Engineer: The target is a type II toxin-antitoxin system toxin of the PemK/MazF family: MGTVPVGWYPKRGEVYIVHLDKPRPAIVLSVDPINKFALDVCVVGITTVEHKKFSMRVPIKKGDGNLNLDCWAKCDQVTTLEKTLLRYPAIGVLSIHTLTKIEEQVKICLGFI

The starting binder is a nanobody: QWQLVESGGGLVQAGGSLRLSCTASGFSFSTFSVGWYRQTAGNEREWVALIFVSGSTEYADSVKGRFTISRDNAKNTVYLQMNSLKPEDTAVYYCTAARLREDDSFIEEYWGQGTPVTVSS

Here is the predicted structure of the unmutated complex.
Amino acid sequence: MGTVPVGWYPKRGEVYIVHLDKPRPAIVLSVDPINKFALDVCVVGITTVEHKKFSMRVPIKKGDGNLNLDCWAKCDQVTTLEKTLLRYPAIGVLSIHTLTKIEEQVKICLGFI
Amino acid sequence: QWQLVESGGGLVQAGGSLRLSCTASGFSFSTFSVGWYRQTAGNEREWVALIFVSGSTEYADSVKGRFTISRDNAKNTVYLQMNSLKPEDTAVYYCTAARLREDDSFIEEYWGQGTPVTVSS
Repeated sequence: MGTVPVGWYPKRGEVYIVHLDKPRPAIVLSVDPINKFALDVCVVGITTVEHKKFSMRVPIKKGDGNLNLDCWAKCDQVTTLEKTLLRYPAIGVLSIHTLTKIEEQVKICLGFI
Repeated sequence: QWQLVESGGGLVQAGGSLRLSCTASGFSFSTFSVGWYRQTAGNEREWVALIFVSGSTEYADSVKGRFTISRDNAKNTVYLQMNSLKPEDTAVYYCTAARLREDDSFIEEYWGQGTPVTVSS
């Protein structure tokens, strides 16, 4: 959607609107060499629904990443997307604190720790 | 129902100024991030500026220092003050508003119809 600056690539921790069947928010988690040189990036989605006590979701407080509501990162649903599906510019950047929690939860969800 | 209406476009000489307005009806801007994009004939839309619910702002490099985005939630309006205009700023300017939707986690997004700006050399 639209032109991007020369040399742009999405960065880890940035939140984007993703143009699928409907616009959805996504957090970029792939490392910058992948984000810069590959066609795809790895993301996790965001949900406003708190389902369960045992959810593998990390809370994101209202305002973090410029998000307008309390929400959760879906750390068990790591997905790859073509960079062209991300709408420039990012709508926010998560705090380092929240991003670190998401990274750790993704490691757990994928069996690394 | 919902509507975004841009106004304030027109013809201006290089070096001049214009102030664009984007007014929402049918919903409140107070919980939305609001932005401006512009488009020239035969090209994809280019991002210009973004103002968040917090009031913090971001700008494309091509307009930094010349354009200022602001919001007045009481008037349900966002402004783009465009100073030191250049011929390359000639475009149709579009207002957009977006927020995370509470009940289904999608982005609620609205676009205006656009207001043309022509900067003559």

With residues numbered sequentially along each chain, how does it sit?

Analyst: Its CDR3 loop supplies much of the interface. Leu100 rests against target Pro25, Thr48 and Cys71, while Ile107 covers target Ile17 and Pro23 through Pro25. Ser105 hydrogen-bonds to target Thr47 and Thr48, and Glu109 forms a salt bridge with target Arg87. In CDR2, Phe52 meets target Asn66 and Ile91. Framework residues Tyr37 and Trp47 engage target Arg87 through Pro89, and Glu44 and Arg45 bond to the target's N-terminal backbone. All structures and binding changes here are computed, and none is confirmed by measurement.

Engineer: Would tyrosine in place of Glu109 make the binder better?

Analyst: Probably not; it looks far worse. Tyrosine lacks the charge that pairs with target Arg87, which may explain the loss, but the variant has no reliable pose from which to read new contacts.

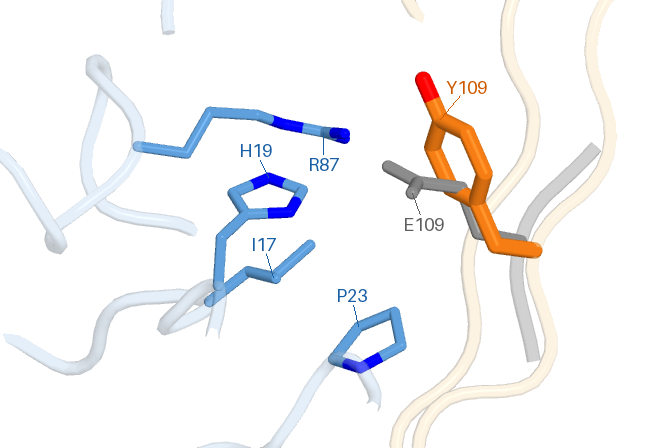
Tyrosine (orange) in place of Glu109 (gray), overlaid on the parent pose, with target Ile17, His19, Pro23 and Arg87 (blue). Only one of the repeated predictions is pictured each time, with dashes for its possible hydrogen bonds; the discussion ignores those that don't recur across predictions.

Engineer: Would arginine in place of Glu58 in CDR2, with glycine in place of Asp104 in CDR3, disrupt binding?

Analyst: No, the pair is predicted to enhance it, and this becomes the parent sequence. Glu58 has no lasting contact, whereas Arg58 hydrogen-bonds to the backbone of target Ala90. Asp104 only grazes target Thr48, but Gly104 bonds to it through the backbone, perhaps because glycine bends more freely. Either mutation could be responsible.

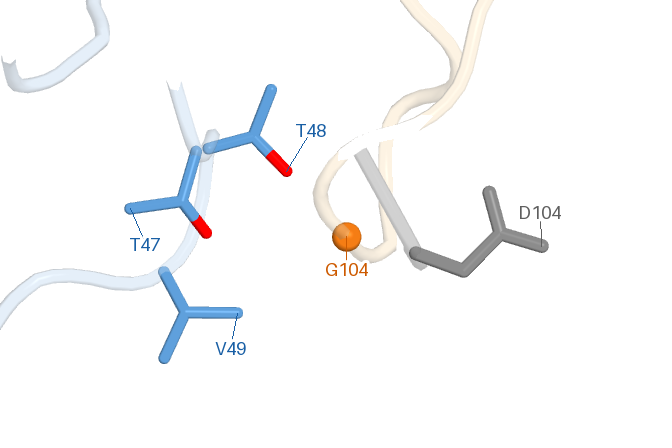
Glycine in place of Asp104, with target Thr47, Thr48 and Val49.

Engineer: Does a CDR3 with serine in place of Arg99 and threonine in place of Ser105 gain or lose affinity?

Analyst: It loses predicted affinity. Ser99 gains a hydrogen bond to target Asn68, but Thr105 trades serine's bonds to target Ile46, Thr47 and Lys74 for bonding to Arg24. That exchange may outweigh the gain.

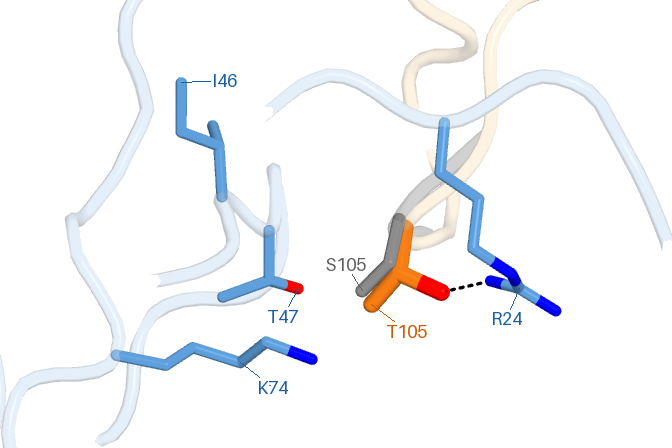
Threonine in place of Ser105, with target Arg24, Ile46, Thr47 and Lys74.

Engineer: Characterise the outcome of leucine in place of Phe52 with tyrosine in place of Ser105.

Analyst: Impaired binding is predicted. Leu52 still touches target Asn66 but no longer reaches Ile91, and Tyr105 lies against target Thr47 without serine's hydrogen bonds. New bonds from binder Ser33 and Val53 to target Asn66 apparently do not compensate.

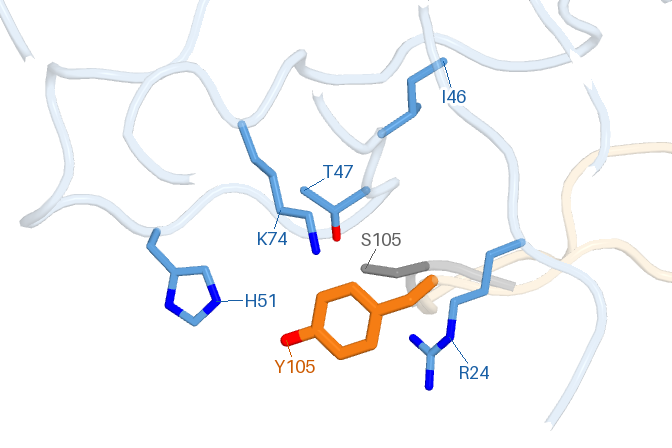
Tyrosine in place of Ser105, with target Arg24, Thr47, His51 and Lys74.

Engineer: Does aspartate in place of Phe106, in CDR3, do anything to binding at all?

Analyst: Yes, it strengthens predicted binding and joins the parent sequence. Phenylalanine lies against target Lys22 and Arg24, while aspartate touches only Lys22. A negative charge plausibly suits these positive neighbours, although no salt bridge appears in this pose. Hydrogen bonds also shift elsewhere: binder Gly104 gains a bond to target Thr47, for instance, while binder Tyr37 loses its bond to target Arg87.

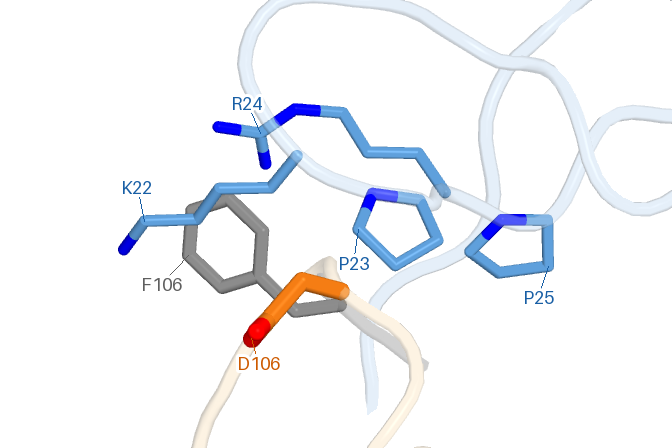
Aspartate in place of Phe106, with target Lys22, Pro23, Arg24 and Pro25.

Engineer: True or false: tyrosine in place of Phe52 with valine in place of Gly104 strengthens binding.

Analyst: False; modelled binding gets weaker. Tyr52 keeps the ring's contacts and adds a bond to the backbone of target Ile91. Val104 holds target Thr48 but loses glycine's bond to Thr47, so a branched residue may strain this bend.

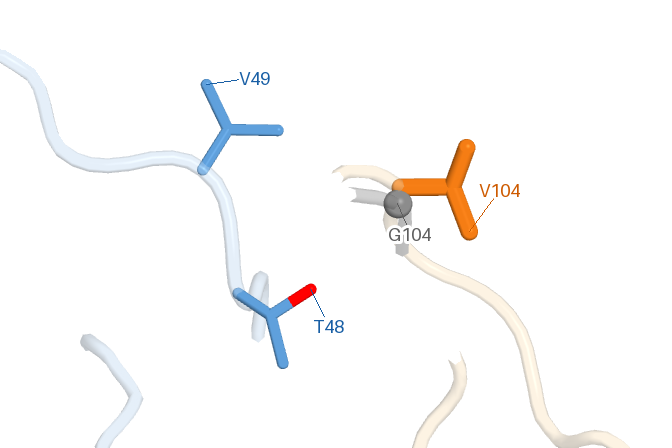
Valine in place of Gly104, with target Thr48 and Val49.

Engineer: Would tryptophan in place of Phe52, lysine in place of Glu102 in CDR3 and methionine in place of Ser105 make the binder better?

Analyst: Probably not; it looks unchanged, so the parent sequence stays. Trp52 adds a bond to the backbone of target Ile91, Lys102 settles against target Leu69, and Met105 touches target Thr47 and Lys74. These gains may offset the hydrogen bonds lost at binder positions 58 and 105.

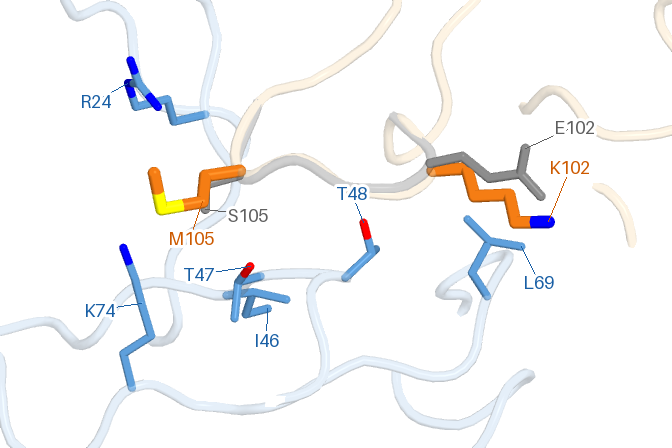
Methionine in place of Ser105 and lysine in place of Glu102, with target Thr47, Leu69 and Lys74.

Engineer: Would serine in place of Arg99 with threonine in place of Ile107 disrupt binding?

Analyst: Yes, severe disruption is predicted. Thr107 stays bonded to target Pro23 but loses isoleucine's packing against Ile17, Arg24 and Pro25. Ser99 again bonds to target Asn68. The lost nonpolar cover is a likely cause, though neither mutation is tested alone.

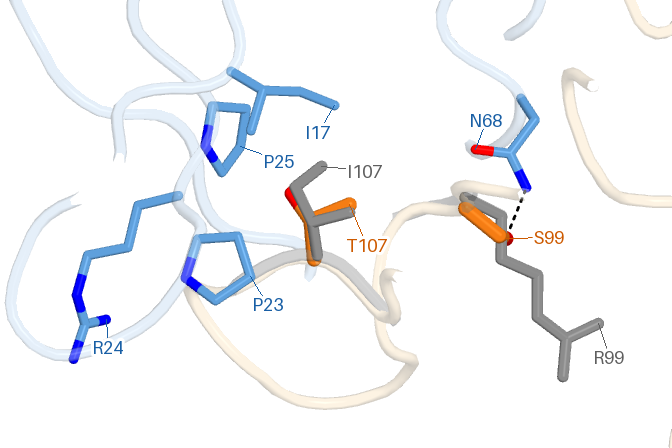
Threonine in place of Ile107 and serine in place of Arg99, with target Ile17, Pro23, Pro25 and Asn68.

Engineer: Is affinity gained or lost with leucine in place of Phe52, isoleucine in place of Glu102 and phenylalanine in place of Ser105?

Analyst: A large loss is expected. Leu52 gives up target Ile91, and Phe105 cannot keep serine's hydrogen bond to target Thr47. Added packing, by Ile102 on target Leu69 and Phe105 on target Val49 and Lys74, seems a poor substitute.

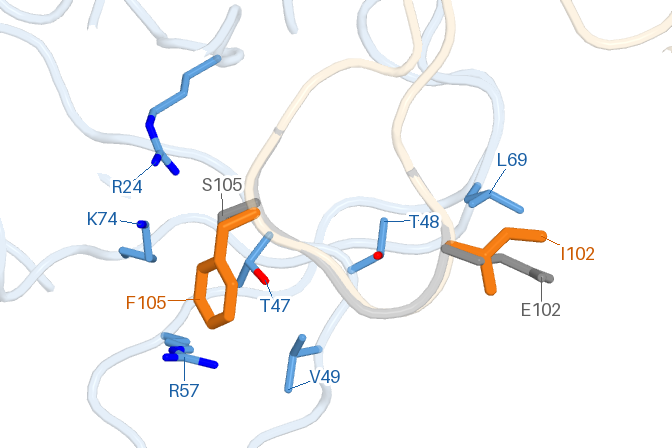
Phenylalanine in place of Ser105 and isoleucine in place of Glu102, with target Thr47, Val49, Leu69 and Lys74.

Engineer: Characterise threonine in place of Val53 in CDR2, with tyrosine in place of Ala98 and glycine in place of Asp103 in CDR3.

Analyst: Improved binding is predicted, and all three enter the parent sequence. Alanine hardly reaches target Ile17, whereas Tyr98 spans Ile17 and Ile91, a nonpolar surface suited to a ring. Gly103 keeps the backbone bond to target Thr48, and position 53 makes no stable contact either way. Tyrosine offers the most visible explanation, but its share is not isolated.

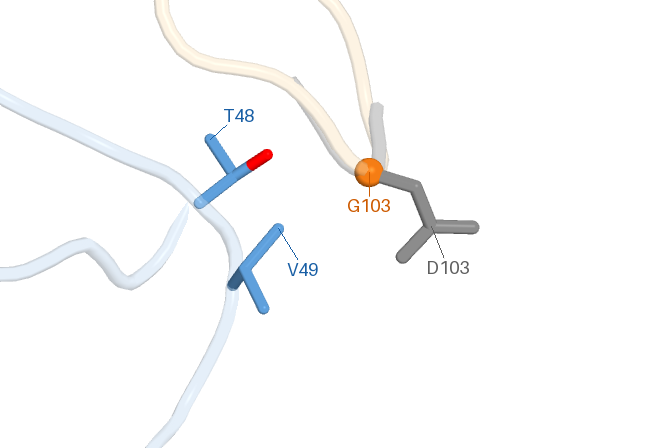
Glycine in place of Asp103, with target Thr48 and Val49.

Engineer: Does glutamate in place of Arg99 with aspartate in place of Glu109 affect binding at all?

Analyst: Yes, it weakens predicted binding. Asp109 keeps the salt bridge to target Arg87 and adds contact with Pro23, while position 99 still only brushes target Asn68. Those contacts do not explain the loss, though elsewhere binder Leu100 and Glu102 lose packing on target Asn68 and Leu69, respectively.

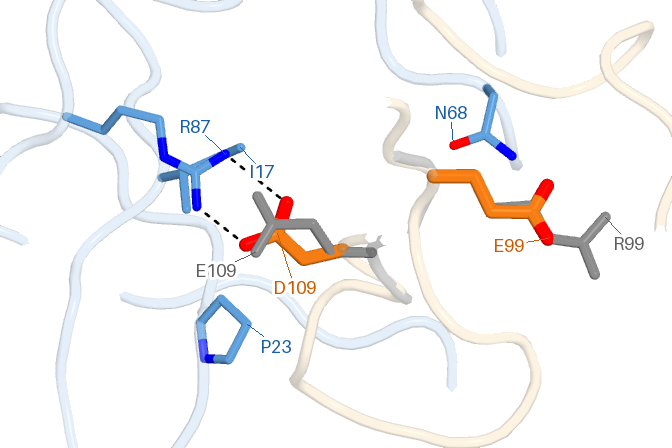
Aspartate in place of Glu109 and glutamate in place of Arg99, with target Pro23, Asn68 and Arg87.

Engineer: True or false: serine in place of Phe52, tryptophan in place of Ser105 and leucine in place of Ile107 strengthen binding.

Analyst: False; computed binding gets weaker. Leu107 reproduces isoleucine's contacts, so suspicion falls on the other mutations. The small Ser52 loses target Ile91 and scarcely meets Asn66, while Trp105 leans on target Arg24 and Thr47 without serine's hydrogen bond.

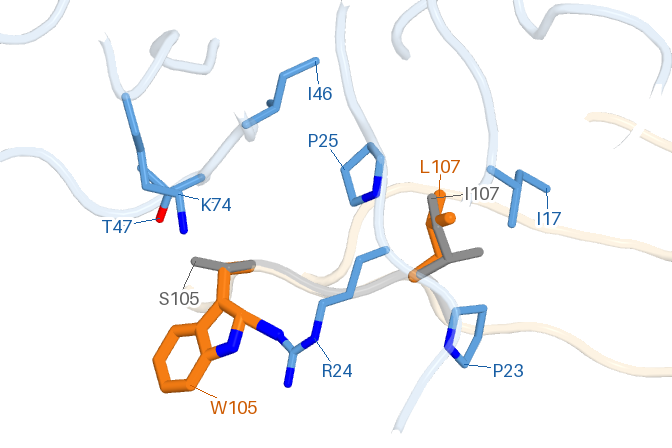
Leucine in place of Ile107 and tryptophan in place of Ser105, with target Ile17, Pro23, Arg24 and Thr47.

Engineer: Would serine in place of Leu100 make the binder better?

Analyst: Probably not; it looks worse. The backbone bond to target Asn68 survives, but packing against Pro25, Thr48, Leu67, Asn68 and Cys71 disappears. Serine seems too small and polar for this pocket.

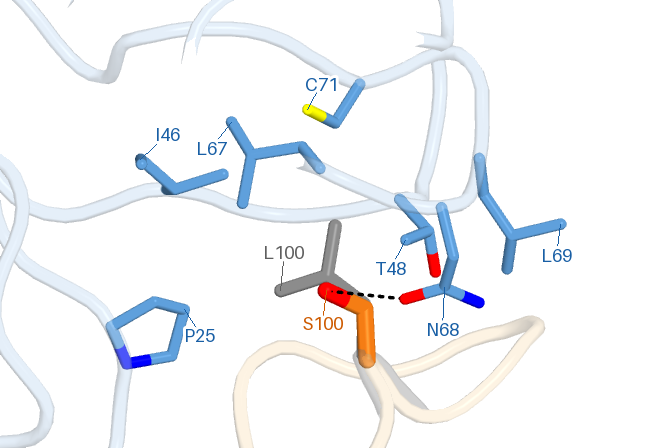
Serine in place of Leu100, with target Pro25, Thr48, Leu67, Asn68 and Cys71.

Engineer: Would valine in place of Leu100 disrupt binding?

Analyst: No, predicted binding looks undisturbed, though the parent sequence keeps leucine. Valine loses several contacts but retains target Pro25 and the bond to Asn68, and picks up Leu69. Both this and the Ser100 variant shift binder Ser105's hydrogen bond from target Thr47 to Arg24, so nonpolar packing probably separates their outcomes.

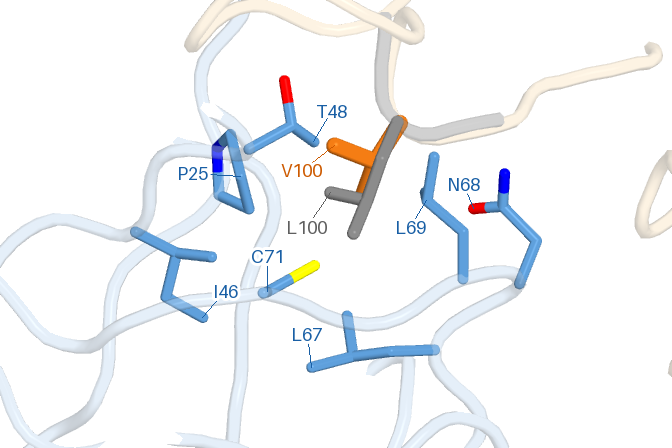
Valine in place of Leu100, with target Pro25, Asn68 and Leu69.

Engineer: Does the variant with tyrosine in place of Leu100 and asparagine in place of Ile107 gain or lose affinity?

Analyst: It loses a great deal of predicted affinity and cannot be placed with confidence. Tyrosine might crowd leucine's pocket, and polar asparagine might suit target Ile17 and Pro25 poorly, but both ideas rest on the old contacts alone.

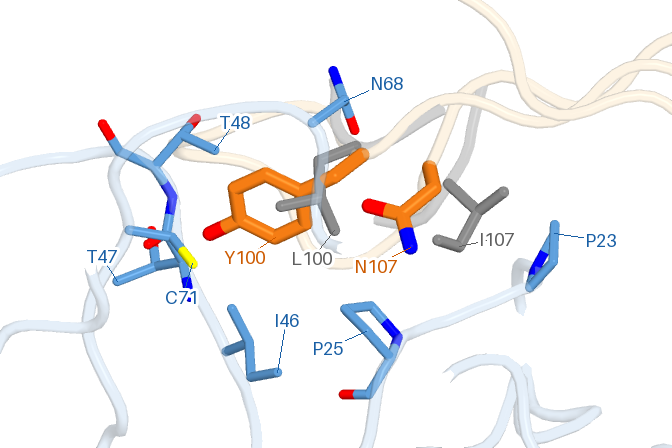
Tyrosine in place of Leu100 and asparagine in place of Ile107, overlaid on the parent pose, with target Pro23, Pro25, Thr48 and Cys71.

Engineer: Characterise glutamine in place of Thr31, in CDR1, with isoleucine in place of Ser105.

Analyst: Impaired binding is expected. Position 31 only skims target Asn68 either way. Ile105 touches target Arg24 and Thr47 but has no hydroxyl to bond with Thr47, a plausible cost. Binder Glu44 also loses its bond to target Gly2.

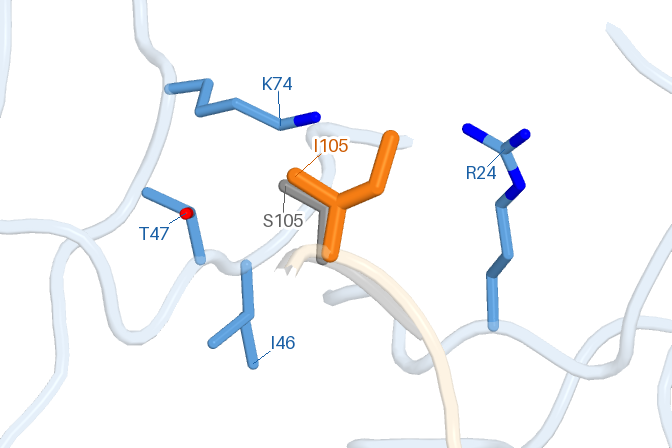
Isoleucine in place of Ser105, with target Arg24, Ile46, Thr47 and Lys74.

Engineer: Within CDR3, do histidine in place of Tyr98, tyrosine in place of Arg101 and valine in place of Ile107 do anything to binding?

Analyst: Yes, they weaken modelled binding. Each position keeps its partners, and binder Asp106 even gains salt bridges to target Lys22 and Arg24. Apart from binder Leu100 losing its packing on target Asn68, the contacts offer little explanation.

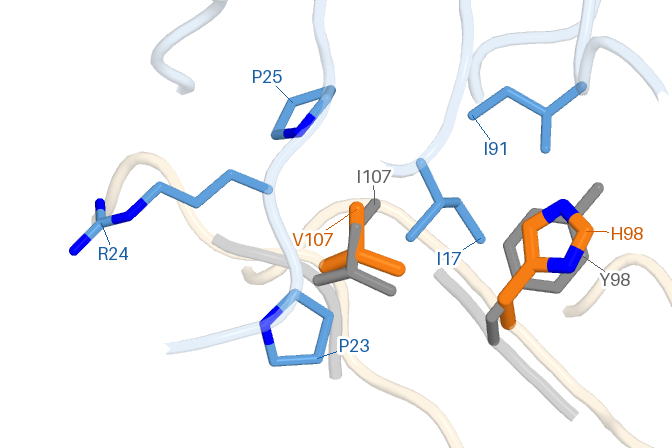
Valine in place of Ile107 and histidine in place of Tyr98, with target Ile17, Pro23, Pro25 and Ile91.

Engineer: True or false: glutamine in place of Tyr98, lysine in place of Arg101 and proline in place of Ser105 strengthen binding.

Analyst: False; binding is predicted to weaken. Gln98 keeps target Ile17 but loses Ile91, and Pro105 leaves target Thr47 for Arg24. Lys101 preserves the backbone bond to target Thr48. Binder Asp106 again gains salt bridges, apparently not enough to compensate.

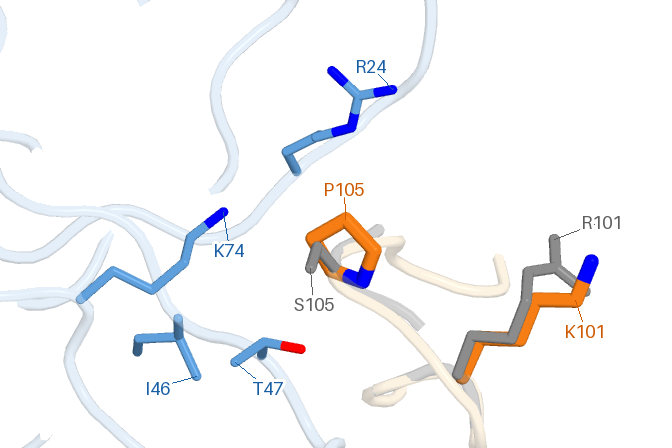
Proline in place of Ser105 and lysine in place of Arg101, with target Arg24, Ile46, Thr47 and Lys74.

Engineer: Would tyrosine in place of Glu102 with methionine in place of Ile107 make the binder better?

Analyst: Probably not; it looks unchanged, and neither is kept. Tyr102 rests on target Leu69 as glutamate does. Met107 preserves isoleucine's contacts, suggesting that another sizeable nonpolar chain can serve there.

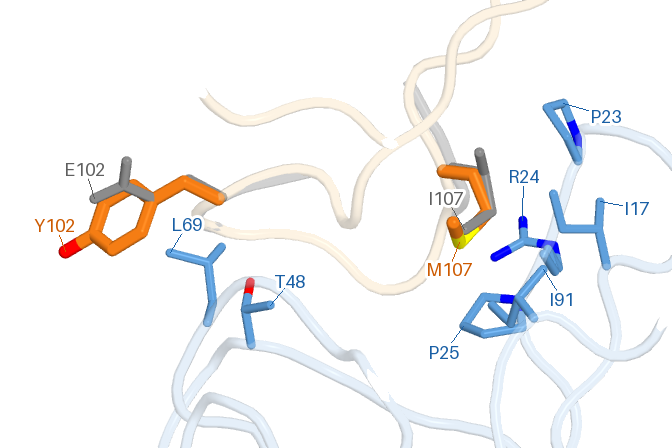
Methionine in place of Ile107 and tyrosine in place of Glu102, with target Ile17, Pro23, Pro25 and Leu69.

Engineer: Which design is best overall?

Analyst: The one carrying Thr53, Arg58, Tyr98, Gly103, Gly104 and Asp106. It has a confidently modelled interface and is predicted to bind far better than the start: QWQLVESGGGLVQAGGSLRLSCTASGFSFSTFSVGWYRQTAGNEREWVALIFTSGSTRYADSVKGRFTISRDNAKNTVYLQMNSLKPEDTAVYYCTAYRLREGGSDIEEYWGQGTPVTVSS

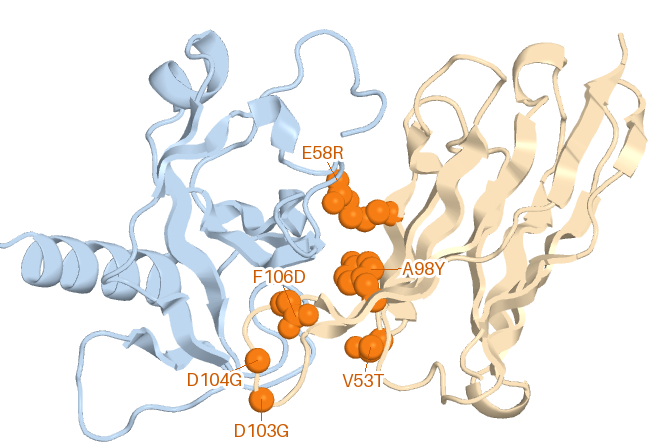
The final complex, with the target pale blue, the binder pale orange and side chains that differ from the start as orange spheres.

Engineer: What does this target want from a binder?

Analyst: The predictions favor nonpolar side chains around target Pro25: leucine or valine at binder position 100, and isoleucine or perhaps methionine at 107. They favor aromatic rings at 52 and 98 over target Ile91, glutamate at 109 facing target Arg87, and aspartate at 106 beside target Lys22 and Arg24. Along target Thr47 and Thr48, they favor small, hydrogen-bonding binder residues, namely Gly103, Gly104 and Ser105, with Arg58 reaching the backbone of target Ala90. Only positions 100, 106 and 109 are tested alone, so the other preferences are less certain.

They argue against small polar residues at 100 or 107, losing the ring at 52 or removing the charge at 109. Replacing Ser105 also looks risky, since only the variant containing methionine there holds level.